The target is a response regulator from Alphaproteobacteria, or possibly one domain of it.

Target sequence: MTSEETRAEAPGGADCVLVAEGEVLIRMVIAQYLRDCGYKVIEAATTDEAVAVLEHPDFSVQVVLSDAEMRGRLDGFGFAQWVRQHKPGLPVILVGSPVRAAEAAADLCDDGPMVEKPYEPQIVVDRIRRLLAARPRPK

Starting minibinder sequence: SEEREVVQEYMGEFEEKAADLLEEVAEDPDMTLEEAREILEEIAEEILEEFEEEIEELFDEEEAEEAIQLFEQVMKIMFAMWERRFRRVIEANQ

Folding the sequences together gives this model.
Amino acid sequence: MTSEETRAEAPGGADCVLVAEGEVLIRMVIAQYLRDCGYKVIEAATTDEAVAVLEHPDFSVQVVLSDAEMRGRLDGFGFAQWVRQHKPGLPVILVGSPVRAAEAAADLCDDGPMVEKPYEPQIVVDRIRRLLAARPRPK
Amino acid sequence: SEEREVVQEYMGEFEEKAADLLEEVAEDPDMTLEEAREILEEIAEEILEEFEEEIEELFDEEEAEEAIQLFEQVMKIMFAMWERRFRRVIEANQ
């Protein structure tokens, strides 16, 4: 077996993850983690930036890792819905905490991107619980 | 922000010590993942204590608490990254 066959296992370059996270230090660490395991990473600090990346013809994104609490015209939930509508088949991993983001990044490194990753129902439930907990109590 | 600069400084200190530990892991065929993790935990605890002490001296209570929470979140991620690197090296030595 030639070394060409081994190198051909990664034809056309590494898979690309779009990391959408507003906190610069968390985004840097997650992006570096993914790059260390062989991904290309495009970083977005807002949902507006994330949408611009996905609409750009020169970028090919294989999976999106997005914080639920994003800033921009859309929040993270709205961004995930936008991706489902405009980029069907593009997996979106929506996370509600840095620990969950690290777990998702580790899964991507260990298992690789999936064509369709499930929308995380627990993240939606956790957001609803946080919104209910933040409401003023009835007087 | 000024508190983020302090966070980034201590991130660098952790990275440096973790990289030194990785070299020890690579050179010691008897090192187990559990032993490497325990050493990394000690490193993280010492750095967090130093960080908390400095941040509380430099900033008010609210700013310091926000910076401490951010650093704890960053440290959890960095710890997981380094533990994965240690695992890969230890498994390669087997």
């Amino acid at each position: 077996m030639t070394s060409e066959e081994t190198r051909a296992e990664a034809p056309g370059g590494a898979d690309c993850v779009l990391v959408a996270e507003g906190e610069v230090l968390i985004r840097m660490v997650i992006a570096q983690y993914l790059r260390d395991c062989g991904y290309k990473v495009i970083e977005a600090a807002t949902t507006d930036e994330a949408v611009a990346v996905l609409e750009h013809p020169d970028f090919s994104v294989q999976v999106v890792l997005s914080d639920a609490e994003m800033r921009g015209r859309l929040d993270g939930f709205g961004f995930a819905q936008w991706v489902r509508q405009h980029k069907p088949g593009l997996p979106v991993i929506l996370v509600g905490s840095p620990v969950r983001a690290a777990e998702a990044a580790a899964d991507l490194c260990d298992d690789g991107p999936m064509v369709e990753k499930p929308y995380e129902p627990q993240i939606v439930v956790d957001r609803i619980r946080r919104l209910l907990a933040a409401r003023p109590r009835p007087k | 922000s000024e508190e983020r600069e302090v966070v980034q400084e201590y991130m660098g200190e952790f990275e440096e010590k973790a990289a030194d530990l990785l070299e020890e892991v690579a050179e010691d065929p008897d090192m187990t993942l559990e032993e490497a993790r325990e050493i990394l935990e000690e490193i993280a605890e010492e750095i967090l204590e130093e960080f908390e002490e400095e941040i509380e001296e430099l900033f008010d209570e609210e700013e310091a608490e926000e910076a401490i929470q951010l650093f704890e979140q960053v440290m959890k991620i960095m710890f997981a990254m380094w533990e994965r690197r240690f695992r890969r090296v230890i498994e390669a030595n087997q």

All structures and effects described here are computed, and none has been measured in an experiment.

## Mutant 1: R84H

The starting design is the first reference. In its third helix, R84 lies against the target's Y33 and forms a salt bridge with the target's D110. With R84H, the design ranks lower, so the reference stays. H84 makes neither contact and rests on the target's A106 instead. Histidine is shorter than arginine and mostly uncharged, which probably makes it a poor fit for a site with both an aromatic ring and an acid.

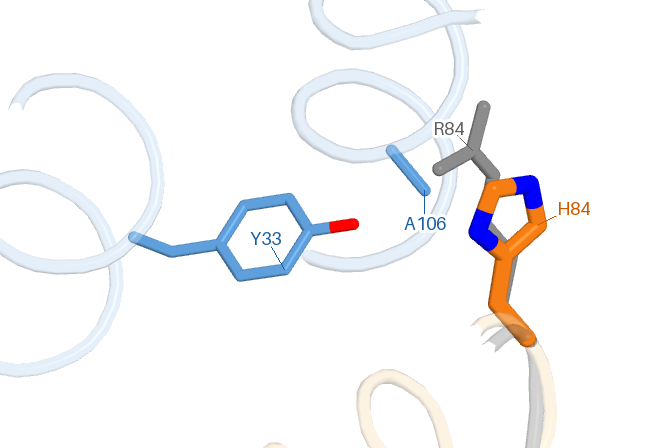
R84H near the target's Y33 and A106, with the old side chain in gray, the new one in orange and target residues in blue. Each close-up shows one of several predicted models, with close polar atoms joined by dashes; the text goes by what most predictions agree on, which may be fewer bonds.

## Mutant 2: M78F

Binder residue M78, also in helix 3, contacts the target's V29. M78F scores below the reference. The phenylalanine still reaches V29, and the binder's K76 gains a contact with the target's V99, so the contacts do not explain the drop. A rigid ring may simply fit less comfortably than a flexible methionine.

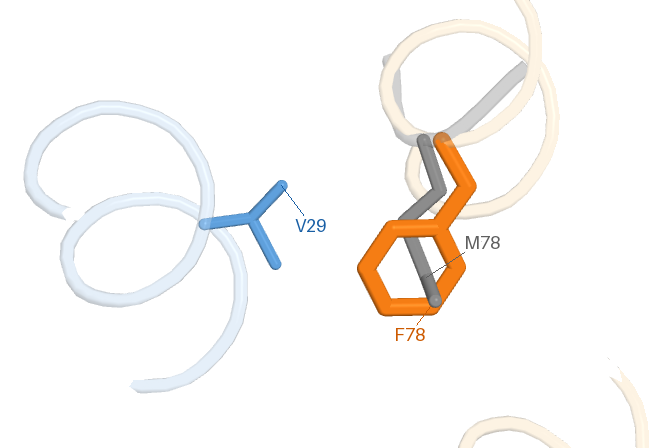
M78F beside the target's V29.

## Mutant 3: L70G

L70G removes a helix 3 side chain that sits against the target's E23 and I26. Computed binding goes down sharply, and the complex can no longer be modelled with confidence. Glycine offers nothing to cover the hydrophobic I26 and also tends to destabilize helices, so both effects may contribute.

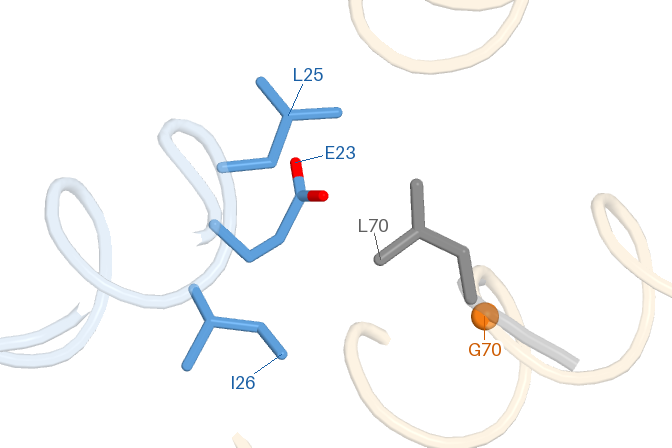
L70G laid onto the reference pose, with the target's E23, L25 and I26.

## Mutant 4: M81W

M81W puts the largest aromatic side chain in place of a helix 3 methionine that touches the target's V29 and Y33. The mutant ranks about level with the reference and is not kept.

The pose shifts, and W81 adds contacts with the target's I30 and A102, including a hydrogen bond to the A102 backbone. The binder's K76 also meets the target's V99. However, binder M78 leaves target V29, and binder R85 loses its salt bridge to target D36. The gains and losses appear to cancel, which shows why a mutation must be judged across the whole interface.

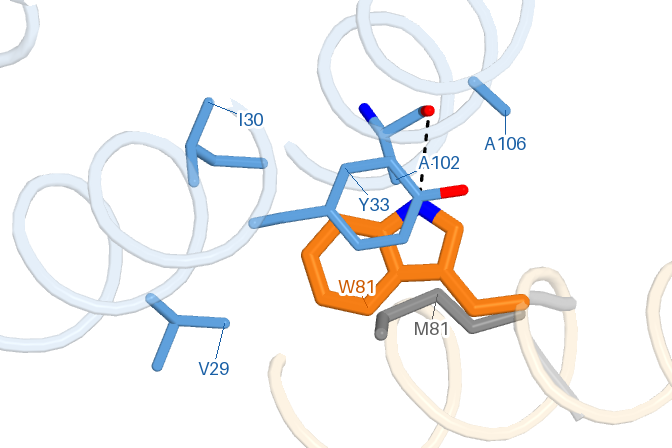
M81W with the target's V29, I30, Y33 and A102.

## Mutant 5: M81E

M81E brings a negative charge to the same spot against the target's V29 and Y33. This mutant scores far below the reference and has no reliable docked arrangement. Since the position accepts both methionine and tryptophan, polarity is a likelier problem than size. Burying a carboxylate costs it its surrounding water, and the target's nearby D36 may repel it too.

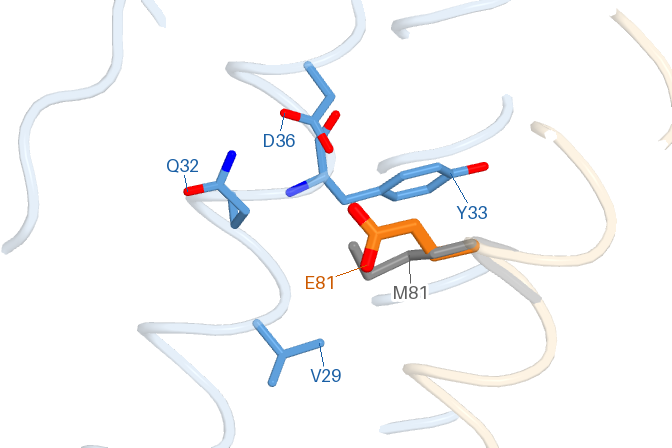
M81E laid onto the reference pose, with the target's V29, Q32, Y33 and D36.

## Mutant 6: L70K

The binder's L70 touches the acidic E23 of the target as well as the hydrophobic I26, and L70K places a positive charge there. The design ranks much lower. K70 forms no lasting contact with the target, not even with E23. Together with the glycine result, this suggests that the position needs hydrophobic bulk, and that a neighboring acid is not reason enough to add a base.

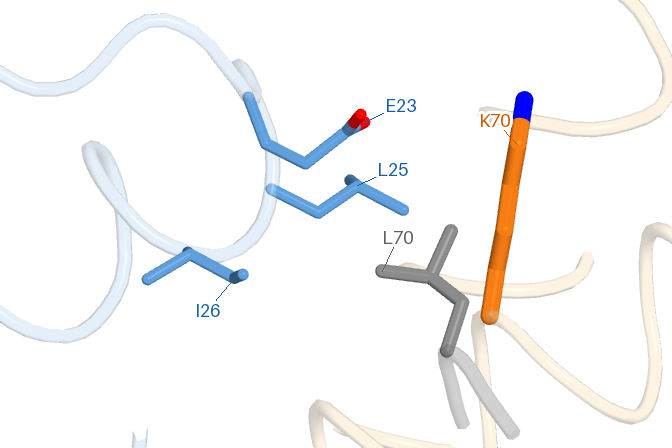
L70K near the target's E23, L25 and I26.

## Mutant 7: M11W

In the binder's first helix, M11 leans on the target's L25. M11W sends computed binding steeply down, and the placement of the binder becomes uncertain. Tryptophan is hydrophobic, but its broad, stiff ring may not fit a space that a slender methionine can thread into.

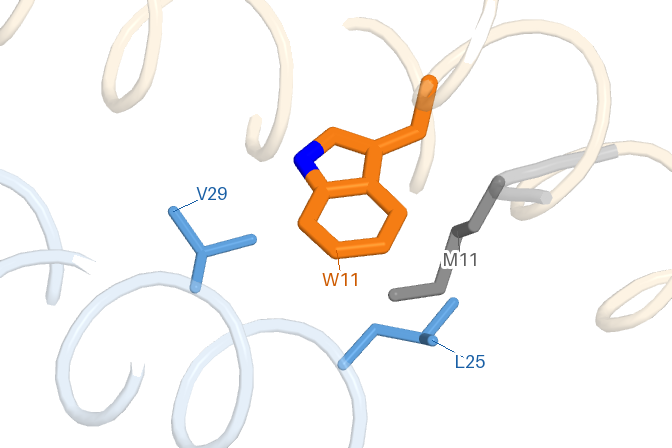
M11W with the target's L25 and V29.

## Mutant 8: L70I

L70I swaps the leucine on the target's E23 and I26 for its isomer. Computed binding is essentially unchanged, and the reference remains. I70 keeps the contact with E23 and trades I26 for the target's L25. Position 70 thus seems tolerant of a change in shape, provided the side chain stays aliphatic and similar in size.

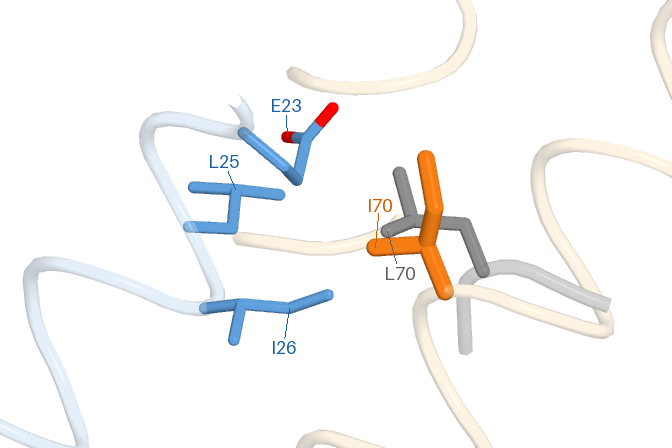
I70, introduced by L70I, among the target's E23, L25 and I26.

## Mutant 9: I77R

The binder's I77, in helix 3, nestles among the target's V29, I30, P98 and A102. With I77R, the design falls far below the reference in rank, and no trustworthy pose emerges. All of those partners are nonpolar, so a long, charged arginine would probably be both crowded and left without anything to offset its charge.

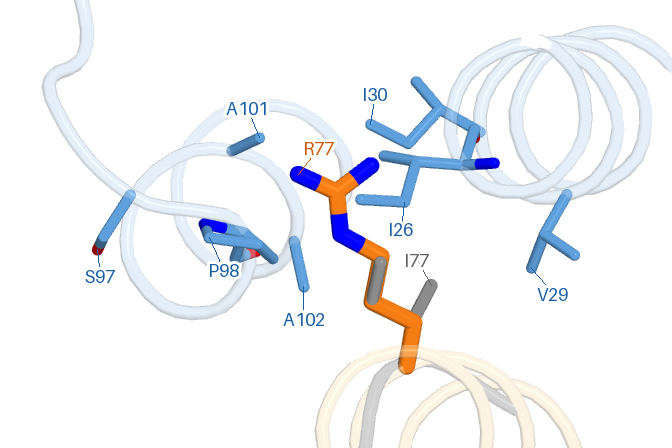
I77R laid onto the reference pose, with target residues including V29, I30, P98 and A102.

## Mutant 10: R84I

R84I replaces the binder arginine that contacts the target's Y33 and D110 with a branched hydrophobic residue. It scores below the reference. The pose moves, I84 only grazes Y33, and the salt bridge is gone. Like histidine, isoleucine seems to lack the reach and the charged tip that arginine brings to this site.

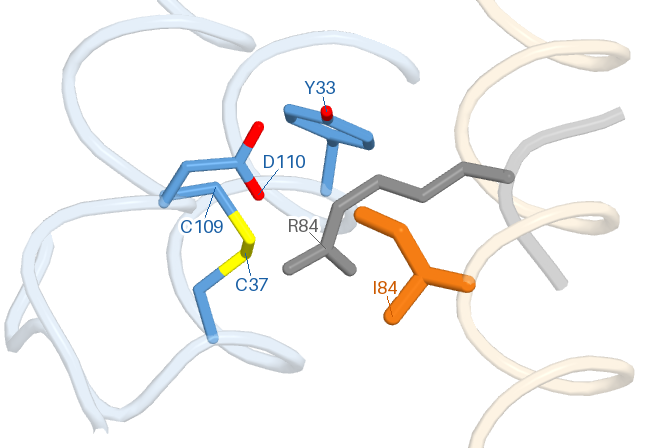
R84I with the target's Y33, C37, C109 and D110.

## Mutant 11: R4G

Near the start of helix 1, R4 forms a salt bridge with the target's E23 and lies along the target's L25. After R4G, computed binding goes down by a wide margin. G4 has no persistent contact with the target. The mutation removes a charge pair and a packing surface while possibly loosening the helix, and this mutant alone cannot say which loss matters most.

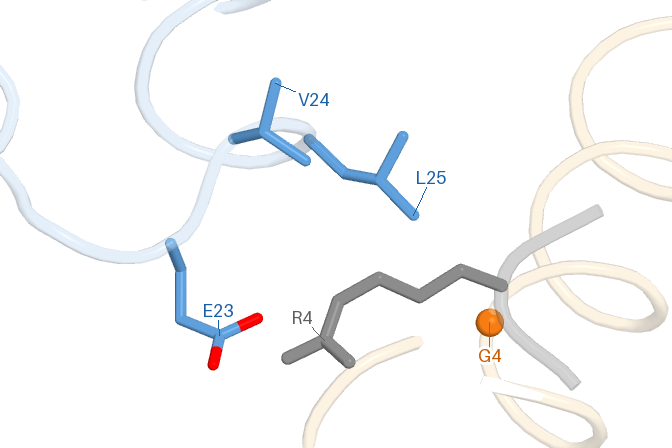
R4G facing the target's E23, V24 and L25.

## Mutant 12: M11Y

M11Y puts a tyrosine in place of the helix 1 methionine on the target's L25. The mutant ranks lower, though the fall is smaller than with tryptophan. Y11 contacts the target's V29 in place of L25. Both aromatic replacements do worse than methionine, the larger one more so, which points to limited room at this position.

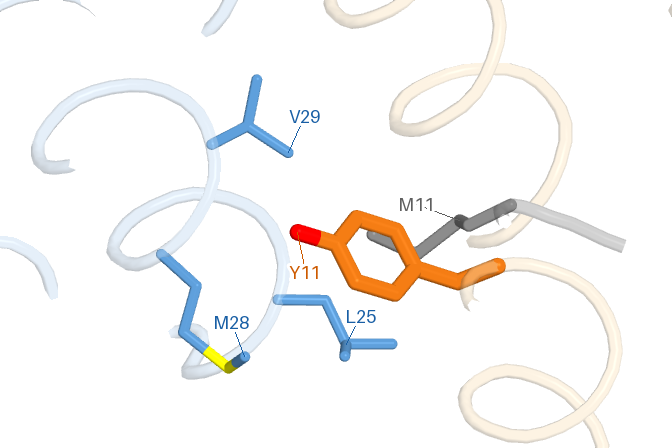
M11Y near the target's L25, M28 and V29.

## Mutant 13: Q8M

Q8 is another helix 1 residue touching the target's L25, and Q8M makes it hydrophobic. The mutant scores about the same as the reference and is set aside. M8 still touches L25, while the pose shifts and the binder's K76 picks up the target's V99. Glutamine's methylene groups may already supply what packing this position can offer.

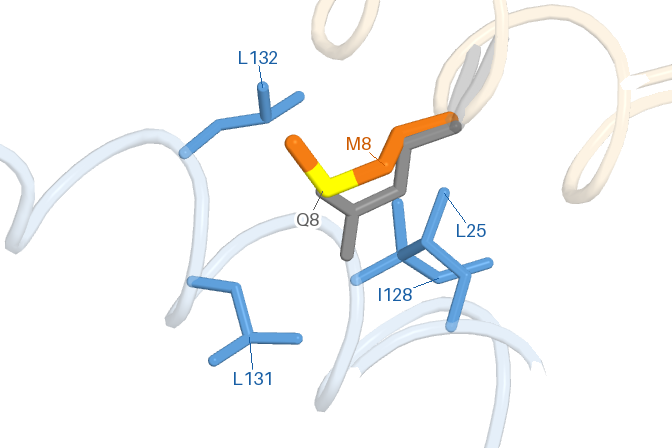
Q8M with the target's L25, I128, L131 and L132.

## Mutant 14: D20E

D20E lengthens an acidic side chain in helix 1 that has no regular partner on the target. The ranking holds steady, and the reference is unchanged. E20 does not engage the target either. Little effect is expected from a mutation that keeps the same charge and lies away from the interface.

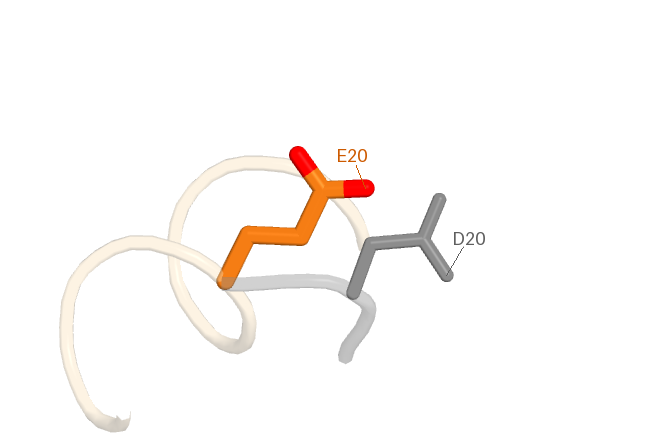
D20E, with no target residue close enough to be drawn.

## Mutant 15: K76V

In helix 3, K76 only brushes the target's V99. K76V ranks far higher and becomes the new reference.

V76 sits against V99, and the pose shifts. Farther along the helix, binder R84 gains a contact with target C37, and binder R87 forms a salt bridge with target D110. Replacing a long, charged side chain with a compact nonpolar one plausibly lets the helix settle better onto the target. Touching V99 is unlikely to be the whole explanation, because lysine also does so in mutants 2, 4 and 13 without any overall gain.

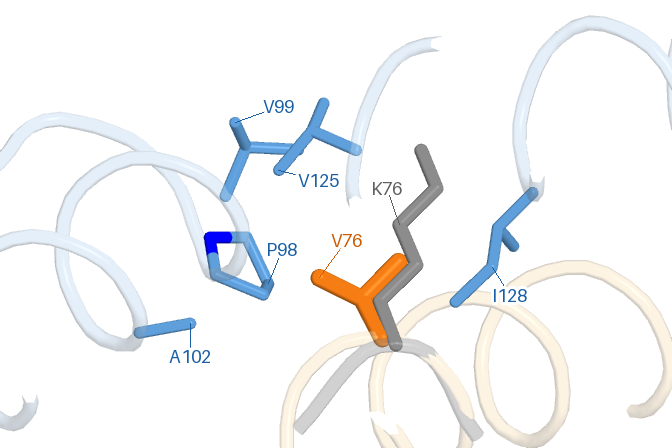
K76V with target residues including P98, V99 and A102.

## Mutant 16: R84L

In the reference, which now carries V76, the binder's R84 touches the target's Y33, C37 and C109 and pairs with its D110. R84L scores far below this reference.

L84 keeps Y33 and meets the target's A106 and Y119 in a shifted pose. Among other rearrangements, binder I77 trades target I30 for I26, binder M81 trades target Q32 for I30, and binder E41 reaches target L131. Neither position 84 nor R87 now pairs with D110. The new nonpolar contacts apparently cannot replace what the long, polar arginine does to position this end of the helix.

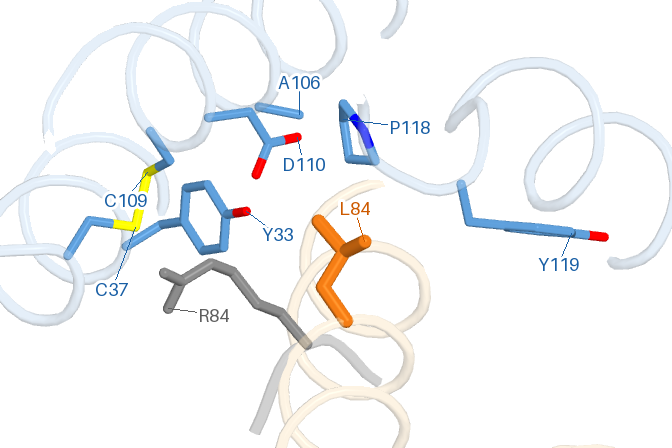
R84L with target residues including Y33, A106, D110 and Y119.

## Mutant 17: V76R

V76R puts a long, positive side chain back at the binder position that contacts the target's V99. Computed binding goes down, so valine stays. R76 still touches V99, and the contacts alone do not account for the difference. Both lysine and arginine do worse than valine here, consistent with a preference for something small and uncharged.

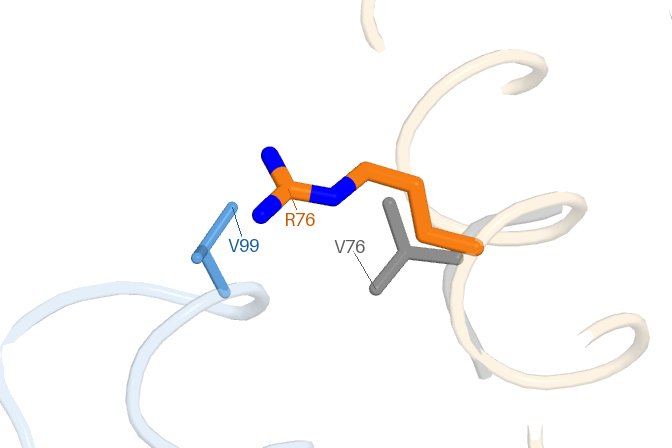
V76R beside the target's V99.

## Mutant 18: R84A

R84A cuts back to a methyl group the binder side chain that spans the target's Y33, C37, C109 and D110. The result ranks much lower than the reference. A84 hardly reaches Y33, the pose moves, and binder M81 loses target Q32. Alanine suits a helix well, so the likely cause is the missing side chain. Histidine, isoleucine, leucine and alanine have all fallen short of arginine at this position.

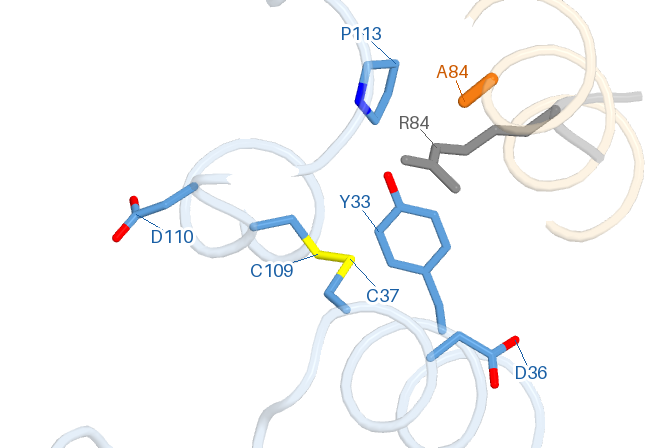
R84A with target residues including Y33, D36, C37 and D110.

## Mutant 19: R88K

Toward the end of helix 3, R88 makes only glancing contact with the target's D36. R88K, which keeps the positive charge, scores above the reference and is carried forward.

K88 is just as marginal a partner for D36, and the binder's R84 loses its salt bridge with the target's D110, so the contacts offer no clear reason for the gain. The result does suggest that the value of R84 rests on more than that particular salt bridge.

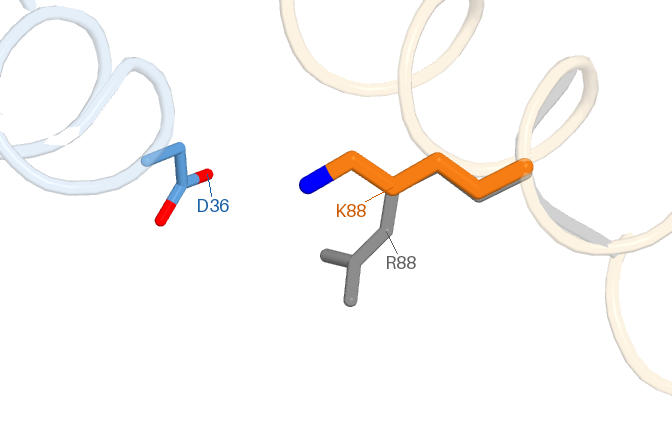
R88K near the target's D36.

## The final design

The best design is K76V+R88K, which ranks far higher than the starting minibinder and has a confidently predicted interface.

Final sequence: SEEREVVQEYMGEFEEKAADLLEEVAEDPDMTLEEAREILEEIAEEILEEFEEEIEELFDEEEAEEAIQLFEQVMVIMFAMWERRFRKVIEANQ

Its modelled contacts differ in part from those of the earlier poses. Binder V76 now lies against target E120 rather than V99, and binder Q73, I77 and A80 meet the target loop and helix start running from P118 to P121. The earlier contacts with the target's P98, V99 and A102 should therefore be read with caution.

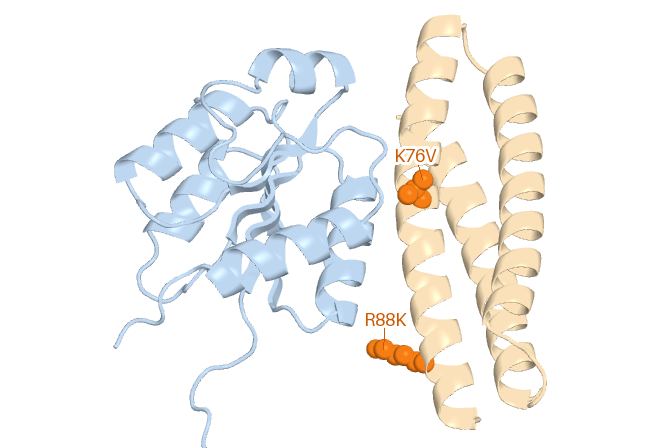
The final complex, with the target in pale blue, the binder in pale orange and the side chains changed by K76V+R88K as orange spheres.

## What this target wants from a binder

The predictions favor a binder that covers the target's hydrophobic L25, I26, V29, I30 and Y33, with basic residues at the edges facing E23 and D36. In helix 1, binder R4, V7, Q8 and M11 gather around L25. Arginine is favored over glycine at position 4, where it pairs with E23, and flexible methionine over aromatic rings at 11. Position 8 takes glutamine or methionine.

Helix 3 carries most of the interface. The models favor leucine or isoleucine at 70, isoleucine over arginine at 77, methionine over phenylalanine at 78, and a large nonpolar residue at 81. Valine at 76, in place of a long basic residue, gives the largest predicted gain. Arginine is preferred at 84, where in the final model it lies on the target's Y33 and C37 and hydrogen bonds to the backbone of D36. Lysine is favored over arginine at 88, for unclear reasons. Binder Q73, V74, A80 and R85 also contribute contacts, including a hydrogen bond from Q73 to the target's Y119 backbone and a salt bridge from R85 to its D36, but these positions are untested.

The predictions argue against charges at 70, 77 or 81, glycine at 4 or 70, bulky rings at 11, and shorter replacements for R84.